# Reading a nanobody's interface with a DNA methylase

The target is a DNA methylase, an enzyme that adds methyl groups to DNA. The site considered here spans helices and neighbouring loops.

Target sequence: MTGRVLDLFSCAGGAAMGYHYAGFAVDGCDIAERPRYPFAYHRGDALEYLAHLITTGAIERYSLVHASPPCQAGCALTVGTNASQGWGGIHTDLVAATRTLLDATGLPYVIEQPNGRARIRKDLSLCGEMFGLGVLRHRNFELGRWATAQPPHPRHRGYVRGHRHGVRRDGPYVAAYGNGGGKATVPEMQHAMGITWTDVREELTEAIPPAYTRFIGNAFLTARQEVFA

Starting nanobody: EVQLVESGGGLVQPGGSLRLSCAASGFRLRVLSMSWVRQAPGKGLEWIGTIGLLGNTKYNPSLKSLVTISRDNSKNTLYLQMNSLRAEDTATYYCAASFGLGPTSDIDSFHYWGQGTTVTVSS

Residues are numbered sequentially along each chain, not by an antibody scheme, and CDR1 to CDR3 are the binder's recognition loops. Every structure, and every verdict on whether binding rises, falls or holds, is computed rather than measured. The starting design cannot be placed reliably on the target.

## Trial 1: V31M+L32V

Q: Is predicted binding enhanced by V31M+L32V?

A: No, it is diminished. These CDR1 substitutions lengthen one hydrophobic side chain and shorten its neighbour. Neither design has a dependable pose, so contacts cannot explain the result. The starting design stays.

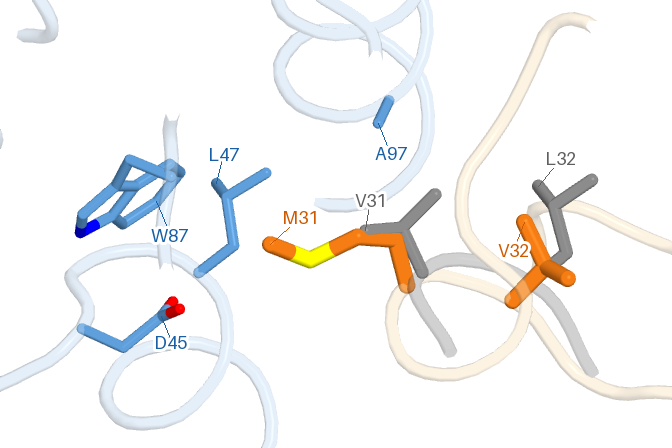
V31M+L32V near target Asp45, Leu47, Trp87 and Ala97, with the old binder laid onto the new pose, old side chains gray, new ones orange and target residues blue. Only one of the repeated predictions is pictured each time, with dashes for its possible hydrogen bonds; the discussion ignores those that don't recur across predictions.

## Trial 2: R30H+G100R

Q: How does R30H+G100R affect predicted binding?

A: Favourably: it improves, and both substitutions are carried forward. The binder now has a credible pose, with CDR3 Arg100 resting against target Glu48, while CDR1 His30 makes no lasting contact. Arginine plausibly suits its acidic neighbour, and replacing glycine may steady the loop, but neither substitution is tested alone.

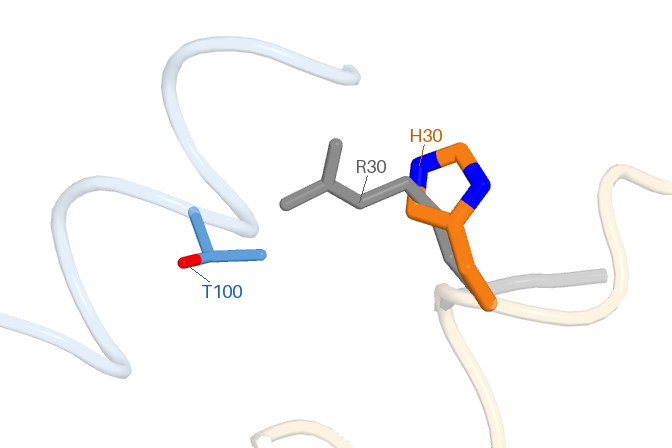
R30H, shown with target Thr100.

## Trial 3: F27K+F99L

Q: Is F27K+F99L predicted to bind less well than the best design so far?

A: Yes, far less well, and it is dropped. Beforehand, CDR1 Phe27 grazes target Thr55 and CDR3 Phe99 lies against target Ala51 and His52. With a charged lysine and a smaller leucine replacing these rings, no reliable pose remains. One or both rings may help seat the binder on this helix.

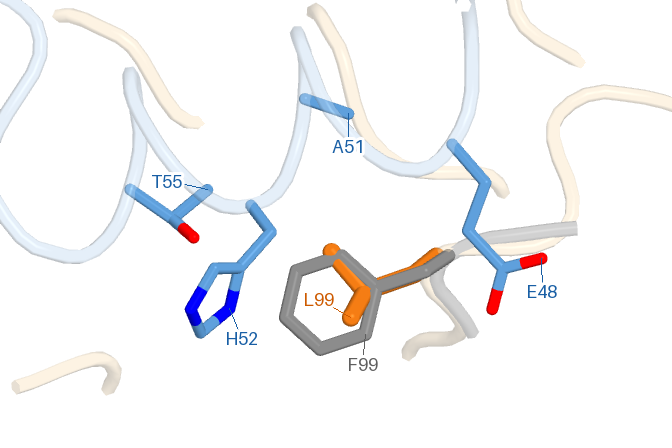
F99L beside target Glu48, Ala51, His52 and Thr55.

## Trial 4: R28L+L101Y+G102I

Q: Suppose we introduce R28L+L101Y+G102I. What happens to binding?

A: Predicted binding increases greatly, and all three substitutions are kept. In CDR3, the old Leu101 contacts target Leu47, Trp87 and Leu101; the new Tyr101 keeps target Leu47 and reaches Thr92 and Leu94 instead. A ring with a polar tip seems suited to this mixed surface.

Binder Ile102 brushes target Thr92, where glycine skimmed Gly86 and Trp87. CDR1 Leu28 just reaches target Ala104, whereas arginine had no steady partner. Binder Leu53 loses its packing against target Ala97 and Thr100. The gain cannot be assigned to any one substitution.

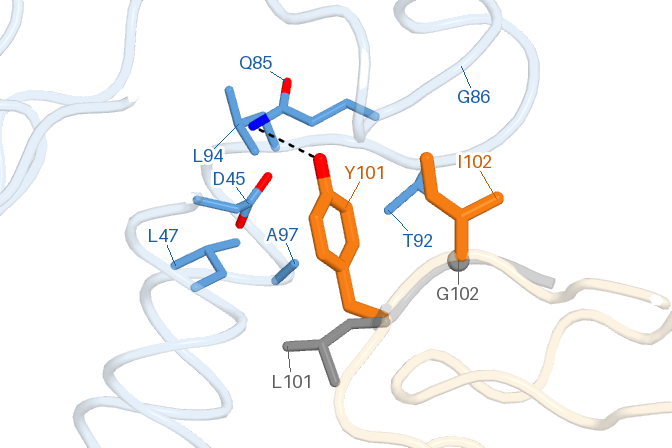
L101Y+G102I among target residues including Asp45, Leu47, Thr92 and Leu94.

## Trial 5: H30Y+Y101T

Q: If we make H30Y+Y101T, do we lose affinity?

A: No, predicted affinity is about the same, and the best design so far stays. The smaller binder Thr101 keeps target Leu47 but gives up Thr92 and Leu94. In CDR1, Tyr30 settles against target Thr100 and Ala104, where histidine only grazed Thr100. In CDR2, Leu53 regains target Ala97 and Thr100, and Leu54 gains Ala97. This added packing may offset the loss in CDR3.

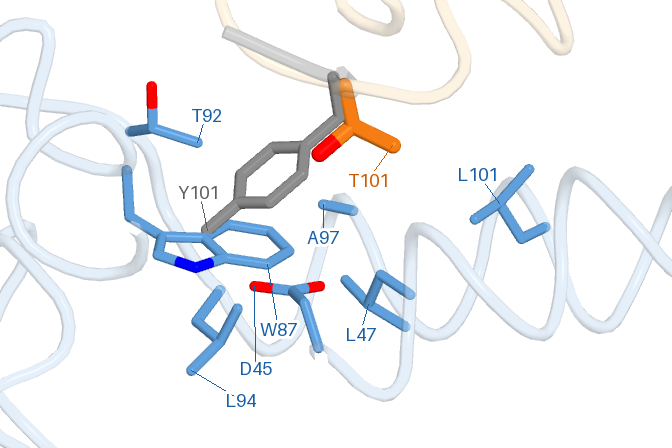
Y101T with target residues including Leu47, Thr92 and Leu94.

## Trial 6: L28F+L32W+L53F+L54F

Q: Is predicted binding preserved, improved or reduced following L28F+L32W+L53F+L54F?

A: Sharply reduced, so the leucines stay. In CDR1, Leu28 lightly touches target Ala104, and Leu32 skims Ala51 and Thr55. In CDR2, Leu53 and Leu54 rest on target Leu101 and Ala96, respectively. The aromatic variant cannot be placed with confidence. Its rings may be too bulky against these helices, though which is responsible is unknown.

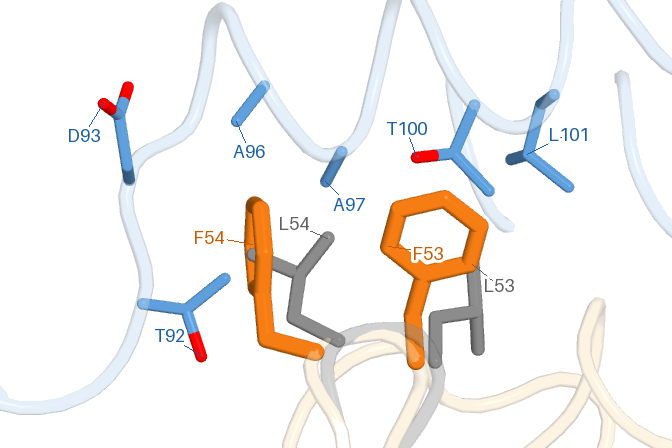
L53F+L54F near target Ala96, Ala97, Thr100 and Leu101, with the variant laid onto the earlier design's pose.

## Trial 7: G52A+G55D+T104S+F110M

Q: Is predicted binding enhanced by G52A+G55D+T104S+F110M?

A: Yes, it is enhanced, and all four are carried forward. None of these CDR2 and CDR3 positions contacts the target steadily, before or after. Elsewhere, binder Leu53 gains target Ala97 and Thr100, binder Leu54 gains Ala97, and binder Arg100 loosens from target Glu48. The benefit may be indirect, through a change in loop shape.

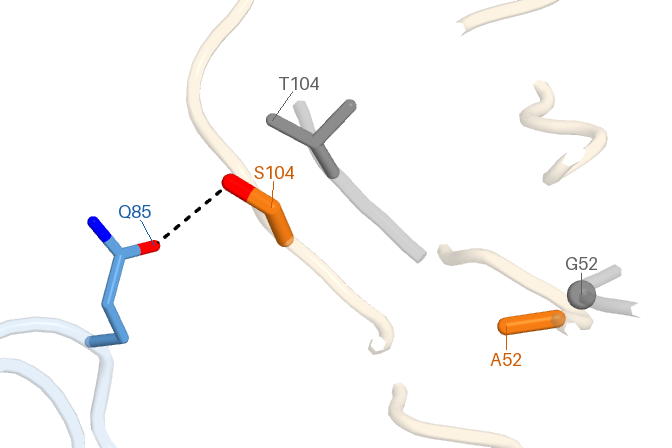
G52A+T104S, shown with target Gln85.

## Trial 8: F27S+R100H+I102V

Q: How does F27S+R100H+I102V affect predicted binding?

A: Unfavourably: it suffers, and the variant is set aside. Binder Phe27 leans on target Thr55, a contact Ser27 lacks, although binder Leu28 and Leu32 now pack there. In CDR3, His100 hydrogen-bonds to target Glu48, which arginine only brushed, and Val102 meets target Trp87, whereas isoleucine grazed Thr92. Losing the ring may outweigh these new contacts, but that effect is not isolated.

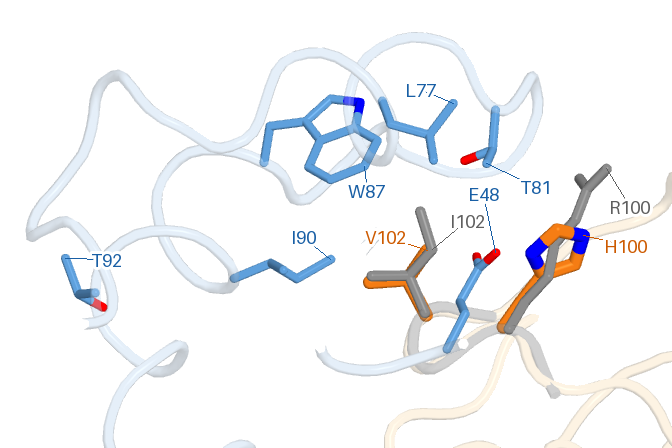
R100H+I102V near target Glu48, Trp87, Ile90 and Thr92.

## Trial 9: F99M+S105K

Q: Is F99M+S105K expected to bind less well than the best design so far?

A: Yes, less well, and it is not kept. Binder Met99 touches the same target residues as phenylalanine: Ala51, His52 and Thr55. CDR3 position 105 has no steady partner either way, but binder Asn56 loses its hydrogen bond to target Thr92. A flexible methionine may brace the interface less well than a flat ring.

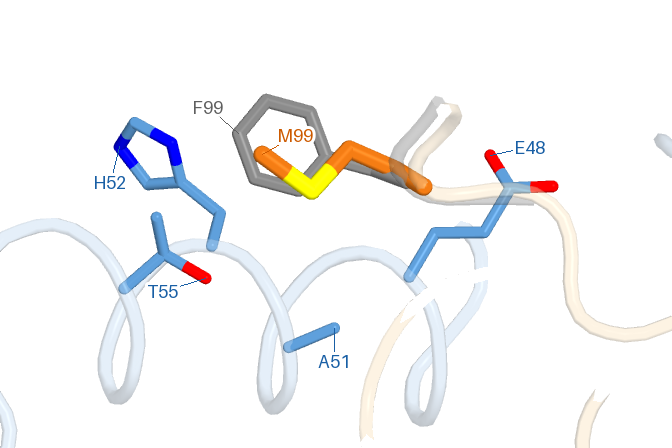
F99M beside target Glu48, Ala51, His52 and Thr55.

## Trial 10: L32N+F99P

Q: Suppose we introduce L32N+F99P. What happens to binding?

A: Predicted binding decreases steeply, and neither substitution is kept. Binder Asn32 hydrogen-bonds to target Thr55, which leucine only skimmed. Binder Pro99 retains target Ala51 and His52 but loses Thr55, and the bond from binder Asn56 to target Thr92 disappears. Proline covers less surface and restricts the backbone, which may distort CDR3.

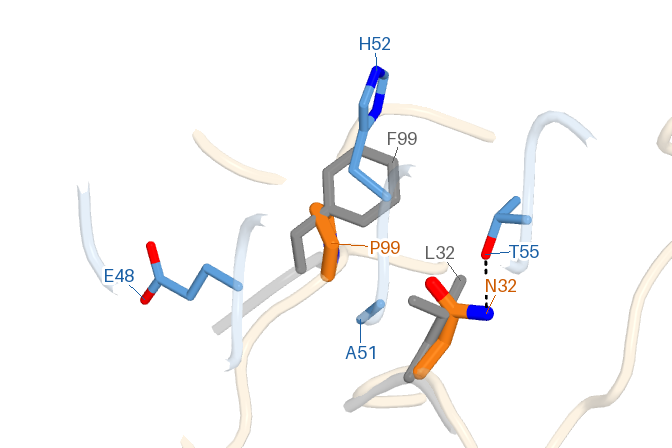
L32N+F99P beside target Glu48, Ala51, His52 and Thr55.

## Trial 11: G26K+Y101F+S104Q

Q: If we make G26K+Y101F+S104Q, do we lose affinity?

A: Yes, predicted affinity falls, and the variant is dropped. In the best design so far, Tyr101 hydrogen-bonds to target Asp45 and nestles among Asp45, Leu47, Glu48, Thr92 and Leu94. Phenylalanine, lacking the hydroxyl, loses that bond and the Glu48 contact. Binder Asn56 also loses its bond to target Thr92.

Binder Lys26 gives up glycine's faint touch on target Thr55, and binder position 104 remains without a steady contact. The hydroxyl probably matters, though the other substitutions may contribute.

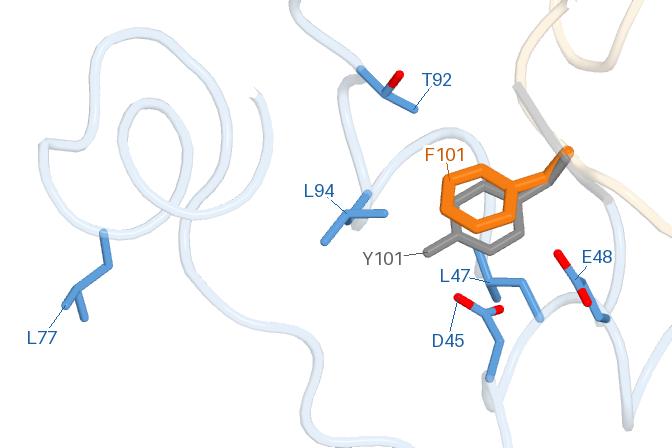
Y101F among target Asp45, Leu47, Glu48, Leu77, Thr92 and Leu94.

## Trial 12: V31W+L32W+T57W+K58F

Q: Is predicted binding preserved, improved or reduced following V31W+L32W+T57W+K58F?

A: Greatly reduced, and nothing is carried forward. Beforehand, CDR1 Val31 sits against target Leu101 and CDR1 Leu32 skims target Ala51 and Thr55. In CDR2, Lys58 lies against target Trp87, and Thr57 has no steady partner. The variant has no trustworthy pose. As in trial 6, which shares L32W, crowding is a plausible cause.

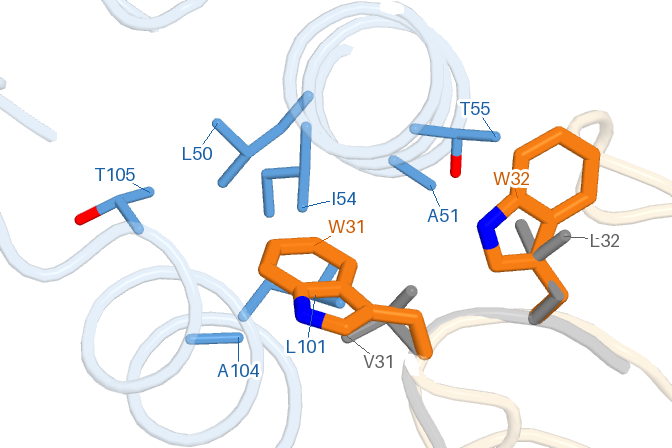
V31W+L32W near target Ala51, Ile54, Thr55 and Leu101, with the variant laid onto the earlier design's pose.

## Trial 13: V31I+F99Y

Q: Is predicted binding enhanced by V31I+F99Y?

A: No, it is essentially unaltered, and the best design so far stays. Binder Ile31 keeps valine's contact with target Leu101 and adds Ile54. Binder Tyr99 preserves the ring's packing against target Ala51, His52 and Thr55 and adds a hydrogen bond to His52. These conservative substitutions appear tolerated together, but their extra contacts bring no clear gain.

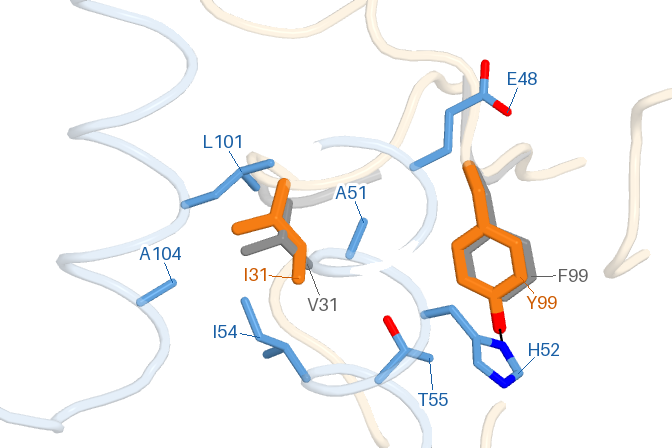
V31I+F99Y near target Ala51, His52, Ile54, Thr55 and Leu101.

## Trial 14: Y101S+P103D

Q: How does Y101S+P103D affect predicted binding?

A: Unfavourably: it suffers, and the pair is discarded. Binder Ser101 loses tyrosine's hydrogen bond and packing, only grazing target Asp45, Leu47 and Glu48. CDR3 Asp103 brushes target Ile90, whereas proline brushed Trp87. Binder Asn56 and Arg100 gain packing against target Ile90 and Glu48, respectively, but binder Leu53 loses target Ala97 and Thr100. Unlike in trial 5, the missing ring seems to lack adequate compensation; removing proline may also loosen the loop.

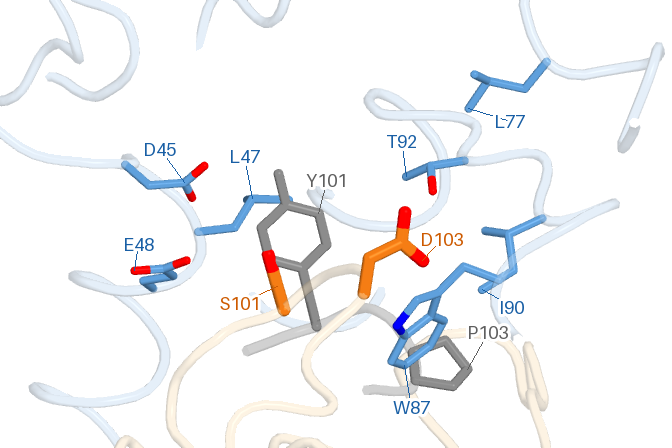
Y101S+P103D near target Asp45, Leu47, Glu48, Trp87 and Ile90.

## Trial 15: F99I+R100K+S104R+S105D

Q: Is F99I+R100K+S104R+S105D expected to bind less well than the best design so far?

A: Yes, far less well, and it is dropped. Binder Ile99 keeps target Ala51 and His52 but trades Thr55 for Glu48, while binder Leu32 now packs against Thr55. Binder Lys100 forms a salt bridge with target Glu48, which arginine only brushed. Binder Arg104 newly grazes target Trp87, and binder position 105 still lacks a partner. The contacts do not readily explain so large a fall, though losing the ring at binder position 99 may contribute.

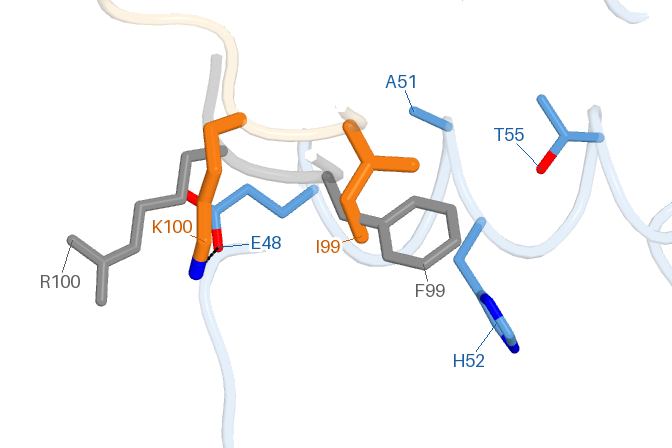
F99I+R100K beside target Glu48, Ala51, His52 and Thr55.

## The design with R28L+R30H+G52A+G55D+G100R+L101Y+G102I+T104S+F110M

The best design overall comes from trial 7 and includes the substitutions of trials 2 and 4. It is predicted to bind far better than the start, with a confidently modelled interface.

Final sequence: EVQLVESGGGLVQPGGSLRLSCAASGFLLHVLSMSWVRQAPGKGLEWIGTIALLDNTKYNPSLKSLVTISRDNSKNTLYLQMNSLRAEDTATYYCAASFRYIPSSDIDSMHYWGQGTTVTVSS

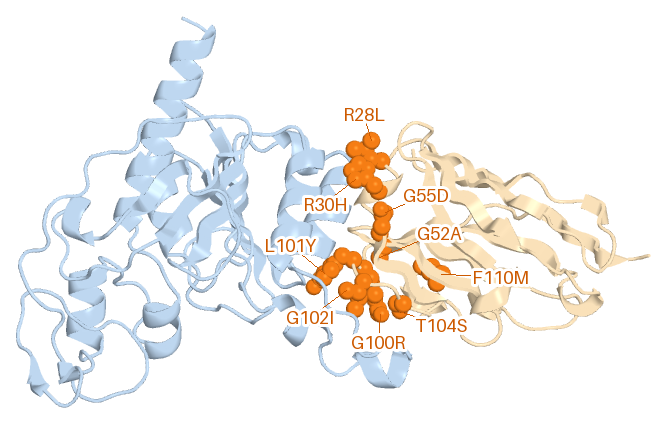
The whole final complex, with the target pale blue, the binder pale orange and side chains that differ from the start as orange spheres.

## What this target wants from a binder

The predictions favour two aromatic residues in CDR3. At position 99, phenylalanine or tyrosine covers target Ala51, His52 and Thr55; every variant with a non-aromatic residue there fares worse, though each carries other substitutions. At position 101, tyrosine combines packing against target Leu47, Glu48, Thr92 and Leu94 with a hydrogen bond to Asp45. A smaller residue there holds level only in H30Y+Y101T.

Around these, the predictions favour moderately sized aliphatic side chains: valine or isoleucine at binder position 31 against target Leu101, and binder Leu53 and Leu54 along target Ala96, Ala97, Thr100 and Leu101. Binder Phe27 and Tyr112 rest on target Thr55, binder Lys58 lies against target Trp87, and binder Asn56 hydrogen-bonds to target Thr92.

The predictions argue against loading CDR1 and CDR2 with several bulky rings at once. They also discourage giving up established aromatic packing for a new hydrogen bond or salt bridge, since no variant making that trade recovers its predicted affinity.